Client: The target is UPF0102 protein ADN00_15205 from Chloroflexota, possibly just one domain of it: MKRTKQQTGRIGEQLAADFLTRQGFEIAGRNVRTSSGEIDLLARRGDLLVFVEVKTRTSTRFGFPEEAITPKKMARMMACAEEYLQNHAECDQEWRLDVISILAENSRNDPQIEWFENVFS

The starting binder is a nanobody, numbered sequentially along the chain: EVQLVESGGGLVQAGGSLGLSCSASGLTFILVQMGWYRQAPGKQREFVARIFILGATAYADTVKGRFTISRDNAKNTVYLQMNSLKPEDTAVYYCSSRGQGGPAYWGQGTLVTVSS

The two are predicted to dock like this:
């Protein structure tokens, strides 16, 4: 049975969360809503807070620019992060924006995970 | 060679107002958040106010409604307007900056003394 787009996104977010956990992060939030949009994952390691956008796809065609983040999307990610920090920033905290791209062409086998750290810098 | 230089500190009577400014150099100002912290003698440095890259602000509860942080990106400068000052606001005030995923940088501080 084919997975829906929503089911694929949930699987991708779980894969990204598991990946970040293996990198030593604690998942502090999932699908966190703000007035500017939604934060897919919020991850913490020590004093570092990471706002994570998860991109999941189930197929690849040659020539598709699948990892690009548009300036508009970047601005939206930044606005979400600043809104969150404005409402939760009790102390000075290092933070950044990351993107995790997941290609799950074969749901039985090794999904390809690409981690783009600090994409706004 | 990031440099943050505070100015505007001095002696003011309780109930008065004082404006601080901090000039930044050696960094790309529109890519950093800016903040103000303060340290009274014998106490730990504490958060006062922060202004983020897109202009959102945050304040410590002890200064909300009395202090206003703002930034002028054309002048690479952040400001702290302090109104209704209290003796408890007496401290060295430090400017700070932080980019994404990197260290904070600090100024040398400017002394604010509020007399009763």
């Amino acid at each position: 049975m084919k997975r829906t787009k929503q089911q694929t996104g949930r699987i991708g977010e779980q894969l990204a969360a598991d990946f970040l956990t293996r990198q030593g992060f604690e998942i502090a939030g999932r699908n966190v809503r703000t007035s500017s949009g939604e934060i897919d994952l919020l991850a913490r390691r020590g004093d570092l807070l990471v706002f994570v956008e998860v991109k999941t796809r189930t197929s690849t065609r040659f020539g598709f620019p699948e990892e690009a983040i548009t300036p508009k999307k970047m601005a939206r990610m930044m606005a979400c992060a600043e809104e969150y920090l404005q409402n939760h920033a009790e102390c000075d905290q290092e933070w950044r924006l990351d993107v995790i791209s997941i290609l799950a062409e074969n749901s039985r086998n090794d999904p390809q995970i690409e981690w783009f750290e600090n994409v706004f810098s | 060679e990031v440099q943050l230089v505070e100015s505007g500190g001095g002696l003011v009577q309780a109930g008065g107002s004082l404006g601080l400014s901090c000039s930044a150099s050696g960094l790309t100002f529109i890519l950093v958040q800016m903040g103000w912290y303060r340290q009274a003698p014998g106490k730990q440095r504490e958060f006062v106010a922060r202004i983020f890259i897109l202009g959102a602000t945050a304040y410590a509860d002890t200064v909300k409604g009395r202090f206003t942080i703002s930034r002028d990106n054309a002048k690479n400068t952040v400001y702290l307007q302090m109104n209704s000052l209290k003796p408890e606001d007496t401290a060295v005030y430090y400017c700070s900056s932080r980019g994404q995923g990197g260290p904070a940088y600090w100024g040398q501080g400017t002394l604010v003394t509020v007399s009763s």

How does it sit?

Consultant: All structures and effects here are computed; none comes from a binding measurement. The binder's CDR2 lies against the target helix bearing Glu82 and Gln86, while CDR3 meets the target strand around Trp95. Binder Tyr37 and Arg98 engage the target's loop residue Asp92, and CDR1 rests on target Phe120.

Client: The first trial puts phenylalanine in place of the binder's Arg50, in CDR2. What happens?

Consultant: It is predicted to destabilize the complex greatly. Arg50 only grazes target Ala89, Cys91 and Asp92, but the variant has no reliable pose. A positive charge may suit this acidic neighborhood.

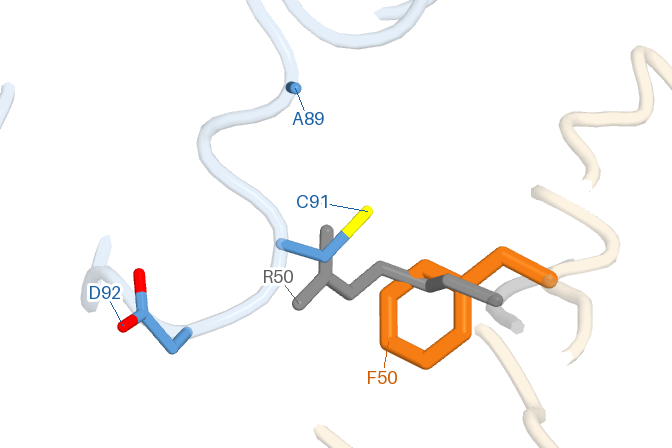
Phenylalanine in place of Arg50 near target Ala89, Cys91 and Asp92, with old side chains gray, new ones orange and target residues blue. These views use one predicted model apiece and draw its polar contacts as dashes; the text goes by what most predictions agree on, which may be fewer bonds.

Client: And tryptophan in place of Arg98, in CDR3?

Consultant: That is predicted to impair binding severely, leaving the placement uncertain. Arginine forms a salt bridge with target Asp92 and packs against Glu94; a neutral ring cannot supply that charge pairing.

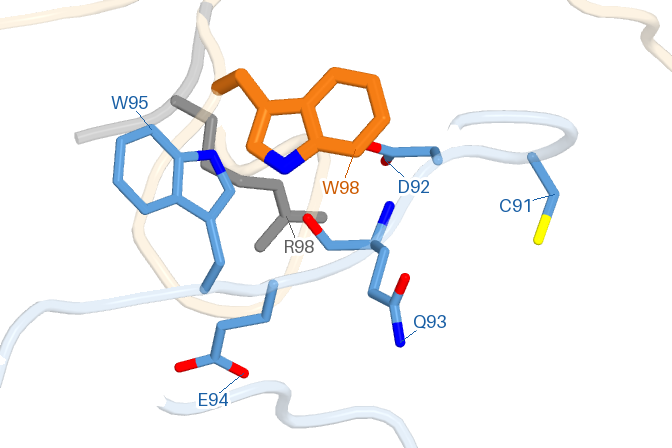
Tryptophan in place of Arg98, overlaid on the earlier pose near target Asp92 and Glu94.

Client: Glutamine in place of Ala58, in CDR2?

Consultant: This variant is predicted to bind far more weakly. Alanine just brushes target Gln86, and with no trustworthy pose for glutamine, the cause is unclear.

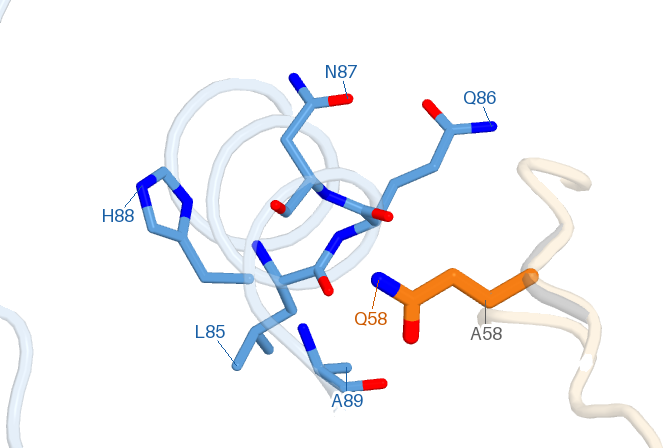
Glutamine in place of Ala58, overlaid on the earlier pose near target Gln86 and Ala89.

Client: What about histidine in place of nearby Ala56?

Consultant: It is predicted to stabilize the complex and enters the working design. Alanine hardly reaches the target helix, whereas histidine hydrogen-bonds to its Glu82 and packs against Glu82, Glu83 and Gln86. A larger, polar ring seems to suit that acidic surface.

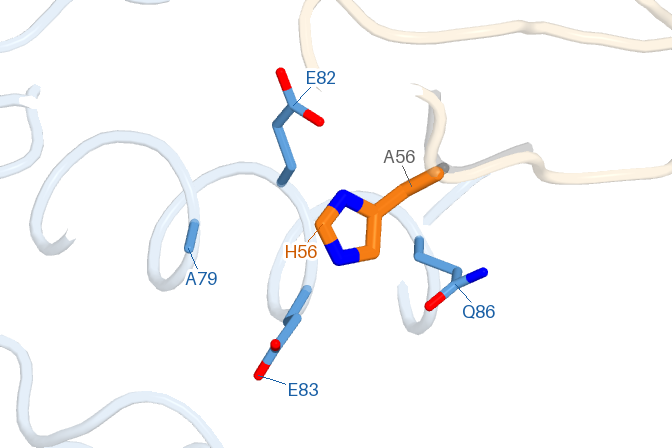
Histidine in place of Ala56 beside target Glu82, Glu83 and Gln86.

Client: Aspartate in place of Gly101, in CDR3?

Consultant: The replacement is predicted to destabilize the complex badly, and no dependable pose emerges. Glycine pairs backbone to backbone with target Trp95. Aspartate might crowd that pairing or repel the target's Glu94.

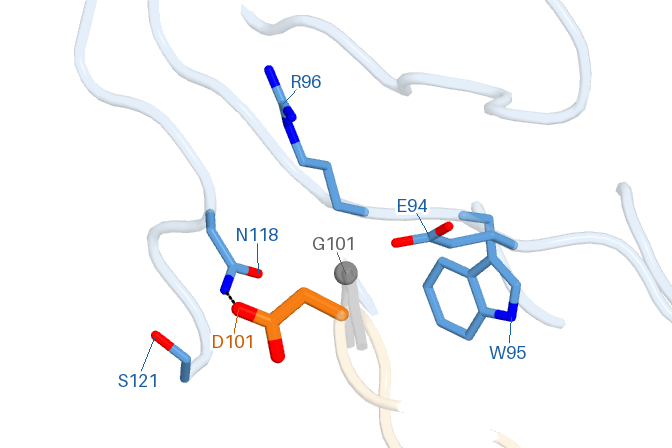
Aspartate in place of Gly101 near target Glu94, Trp95 and Arg96.

Client: Proline in place of Ile30, in CDR1, together with tyrosine in place of Thr57, in CDR2?

Consultant: The pair is predicted to improve binding, so both stay. Position 30 has no steady target contact either way, and position 57 keeps its backbone hydrogen bond to target Gln86. Binder Arg50 takes over the Asp92 salt bridge from Arg98, and binder Ala58 now packs against target Ala89. Neither replacement can be credited alone.

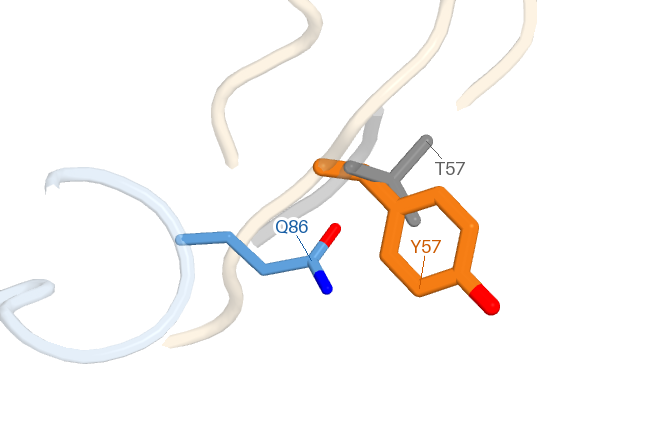
Tyrosine in place of Thr57 beside target Gln86.

Client: Leucine in place of Ala58?

Consultant: The result is predicted to bind more weakly, so alanine remains. Both residues pack against target Ala89. Binder Phe47 gains contact with target Cys91, but binder Gly102 loses its backbone hydrogen bond to target Glu94, perhaps the costlier change.

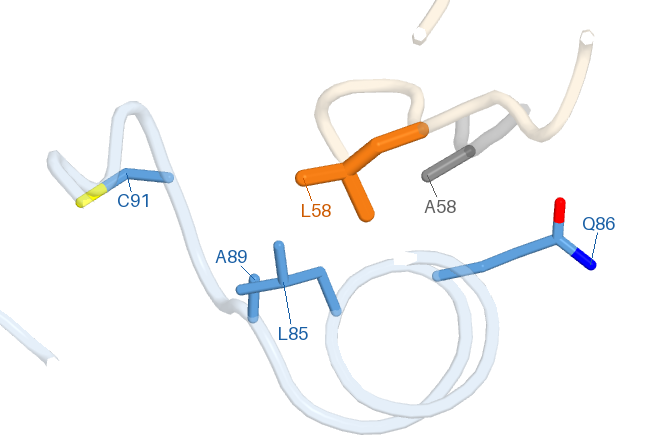
Leucine in place of Ala58 near target Gln86, Ala89 and Cys91.

Client: Alanine in place of Gly55, in CDR2, plus phenylalanine in place of Tyr57?

Consultant: Together they are predicted to impair binding sharply. The contacts don't explain it: position 55 still skims target Glu82, and position 57 still bonds to Gln86 through its backbone.

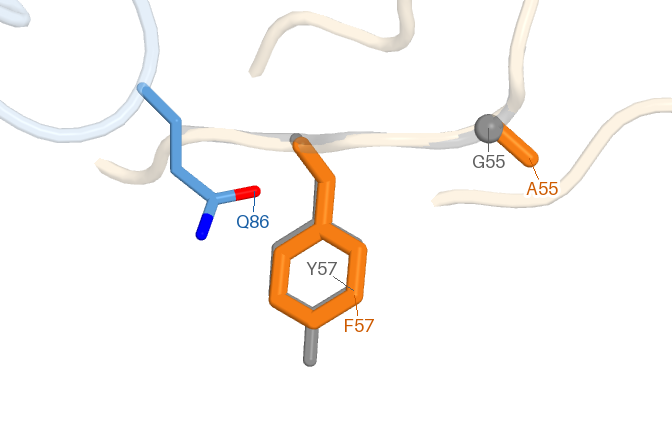
Phenylalanine in place of Tyr57 and alanine in place of Gly55, with target Gln86.

Client: Serine in place of Phe29, in CDR1?

Consultant: This is predicted to stabilize the complex, and the working design adopts it. Neither residue touches the target steadily, so the loop probably resettles: binder Pro30 and Val32 replace Leu31 against target Phe120, and Val32 also meets Trp95. That apparently outweighs losing the binder's Arg50 salt bridge and Ala58 packing.

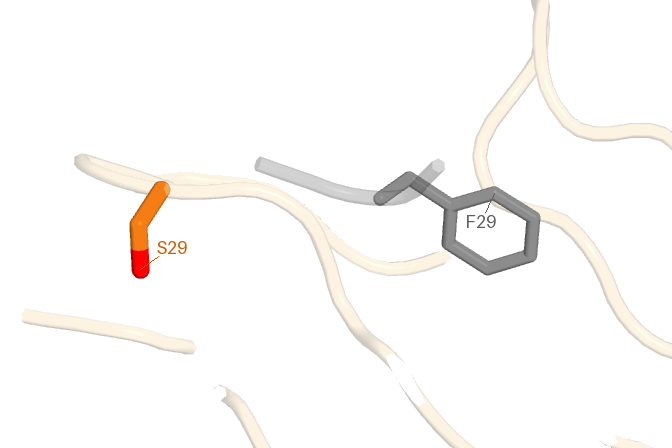
Serine in place of Phe29, with the old binder overlaid on the new pose and no target residue close enough to draw.

Client: Arginine in place of Gly55?

Consultant: It is predicted to impair binding. Arginine, like glycine, scarcely touches target Glu82, while binder Arg98 loses its contacts with target Gln93. The loop may need a backbone shape that glycine adopts most easily.

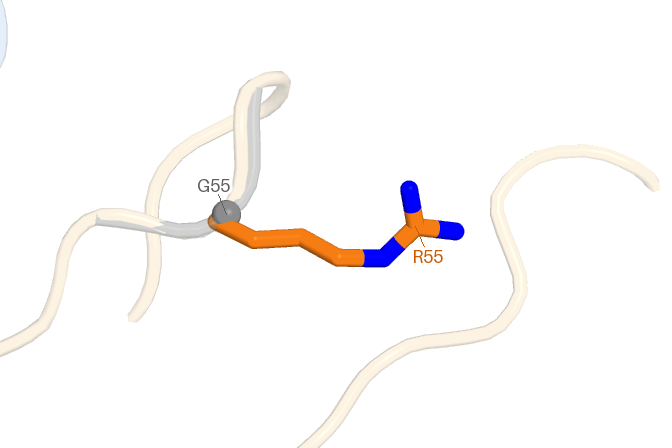
Arginine in place of Gly55, with no target residue close enough to draw.

Client: Asparagine in place of Arg50, with phenylalanine in place of Leu54, both in CDR2?

Consultant: This combination is predicted to bind much more weakly, and its pose is unresolved. Arg50 hydrogen-bonds to the backbone of target Ala89 and lies against Asp92; Leu54 nestles against target Met78, Ala79 and Glu82. Asparagine could be too short, phenylalanine too bulky, or both.

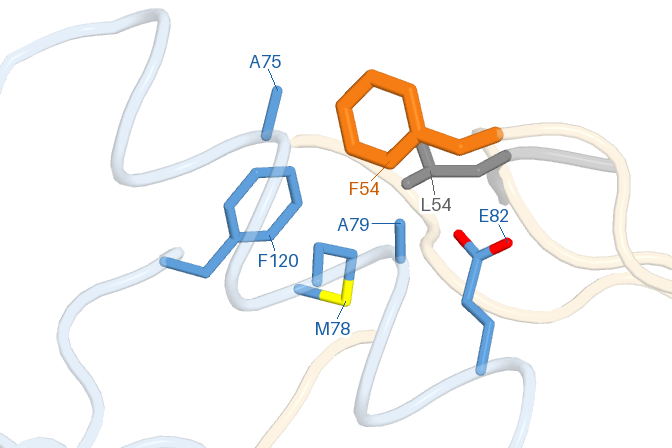
Phenylalanine in place of Leu54 near target Met78, Ala79 and Glu82.

Client: Glutamate in place of Leu54, and valine in place of Ala58?

Consultant: These are predicted to destabilize the complex heavily, without a credible pose. Glutamate would bring negative charge to leucine's largely nonpolar site beside target Glu82, though valine may share the blame.

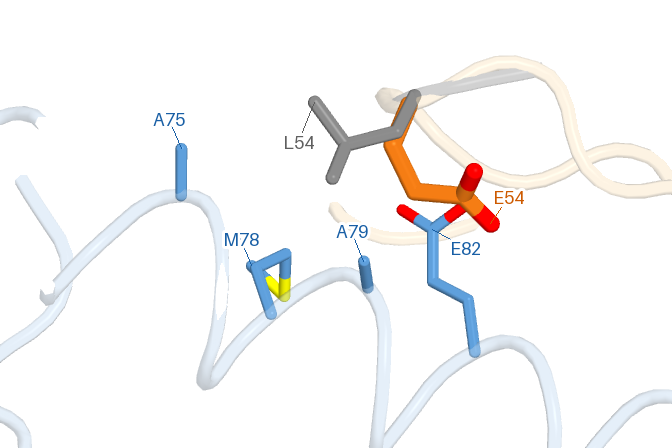
Glutamate in place of Leu54, overlaid on the earlier pose near target Met78, Ala79 and Glu82.

Client: Alanine in place of Gly102, in CDR3?

Consultant: It is predicted to leave binding about the same, so glycine stays. Both only graze target Glu94, and binder Arg50 regains its Asp92 salt bridge without evident benefit.

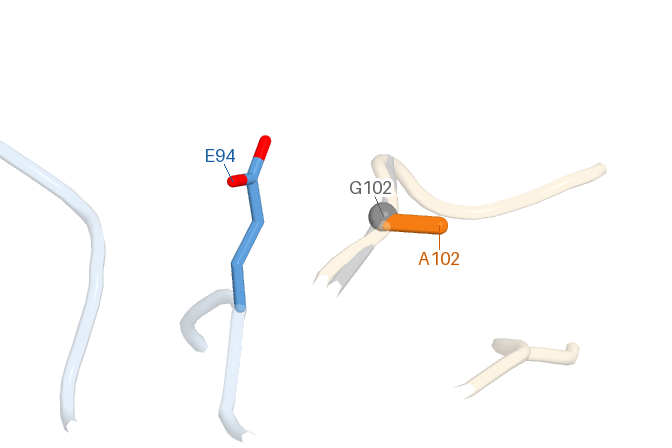
Alanine in place of Gly102 beside target Glu94.

Client: Glutamine in place of Tyr57, alongside isoleucine in place of Arg98?

Consultant: The two are predicted to impair binding greatly. Position 57 keeps its backbone bond. Arg98, by now salt-bridged to target Asp92 again and hydrogen-bonded to Gln93's backbone, gives way to a residue that hardly reaches the target. Binder Gln33, His56 and Gln100 also lose hydrogen bonds. Losing arginine is the likelier cause, though it isn't isolated here.

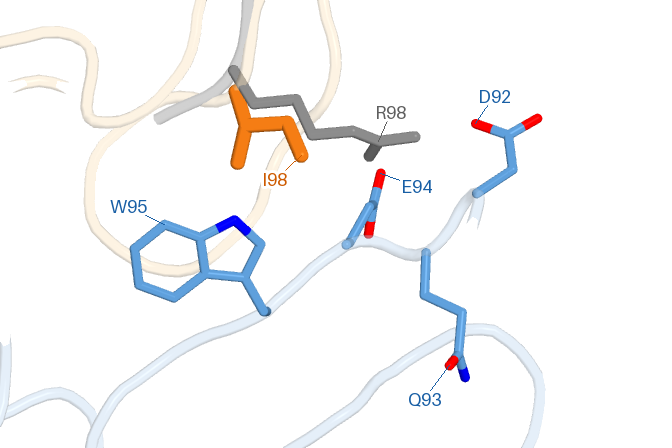
Isoleucine in place of Arg98 near target Asp92, Gln93, Glu94 and Trp95.

Client: Lysine in place of Pro30, with proline in place of Tyr57?

Consultant: They are predicted to make little difference to binding and aren't kept. Lysine retains contact with target Phe120 but not Ser121, and proline preserves the backbone bond to target Gln86. Binder His56 and Gln100 each lose a hydrogen bond involving backbone atoms.

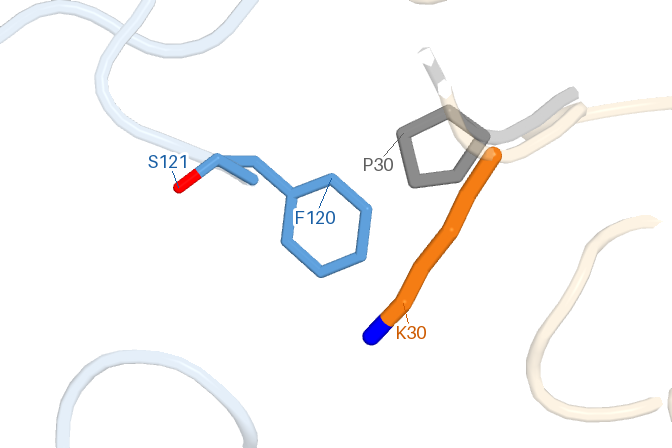
Lysine in place of Pro30 beside target Phe120 and Ser121.

Client: Leucine in place of Ala58 again, now with alanine in place of Gln100, in CDR3?

Consultant: This variant is predicted to bind more tightly and becomes the working design. Leucine packs against target Gln86 and Ala89, which alanine only brushes. Position 100 gives up glutamine's contacts with target Arg96, Leu97 and Phe120, retaining a backbone bond to Asn118. The Asp92 salt bridge passes from binder Arg98 to Arg50, and binder Gln33 and Arg98 lose hydrogen bonds. Given leucine's earlier result, the gain may depend on Ala100 or the intervening Ser29.

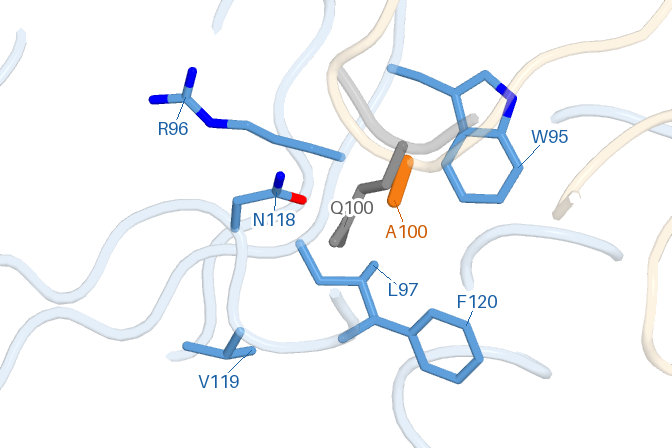
Alanine in place of Gln100 near target Arg96, Leu97, Asn118 and Phe120.

Client: Tyrosine in place of Gly102?

Consultant: It is predicted to leave the complex about as stable, and glycine is retained. Tyrosine also barely meets target Glu94. Binder Arg98 trades packing on Glu94 for bonds to target Asp92 and Gln93, and binder Arg50 bonds to target Ala89's backbone, with no net gain.

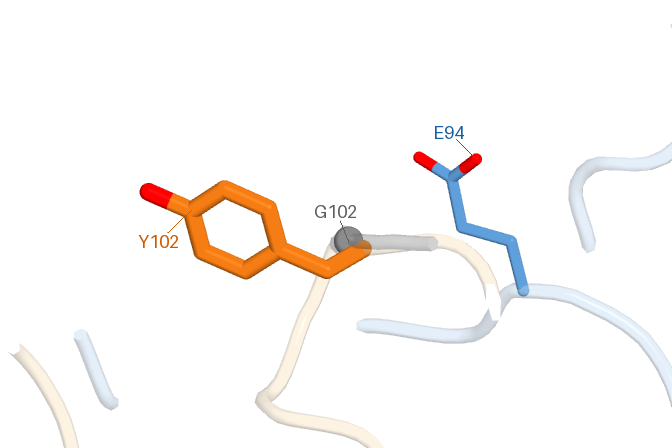
Tyrosine in place of Gly102 beside target Glu94.

Client: Which design is best overall?

Consultant: The one carrying Ser29, Pro30, His56, Tyr57, Leu58 and Ala100. It has a confidently modelled interface and is predicted to bind far more tightly than the start: EVQLVESGGGLVQAGGSLGLSCSASGLTSPLVQMGWYRQAPGKQREFVARIFILGHYLYADTVKGRFTISRDNAKNTVYLQMNSLKPEDTAVYYCSSRGAGGPAYWGQGTLVTVSS

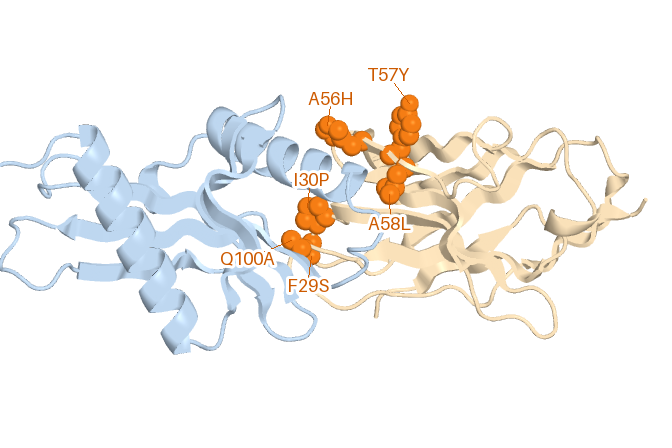
The final complex, with the target pale blue, the binder pale orange and side chains that differ from the start as orange spheres.

Client: So what does this target want from a binder?

Consultant: Along the target helix, the predictions favor nonpolar packing from binder Phe52, Ile53 and Leu54, with histidine at 56 hydrogen-bonding to target Glu82. Around target Asp92, they favor arginines at binder positions 50 and 98, which take turns forming the salt bridge, with Tyr37 adding a hydrogen bond. Binder Gln33 and Gly101 hold target Trp95, while serine at 29 seems to help Pro30 and Val32 settle against target Phe120.

Binder position 57 bonds through its backbone, leucine at 58 depends on context, and 102 accepts small or large residues. The predictions argue against removing either arginine, replacing Gly55, putting glutamine at 58, or adding negative charge at 101 and probably 54.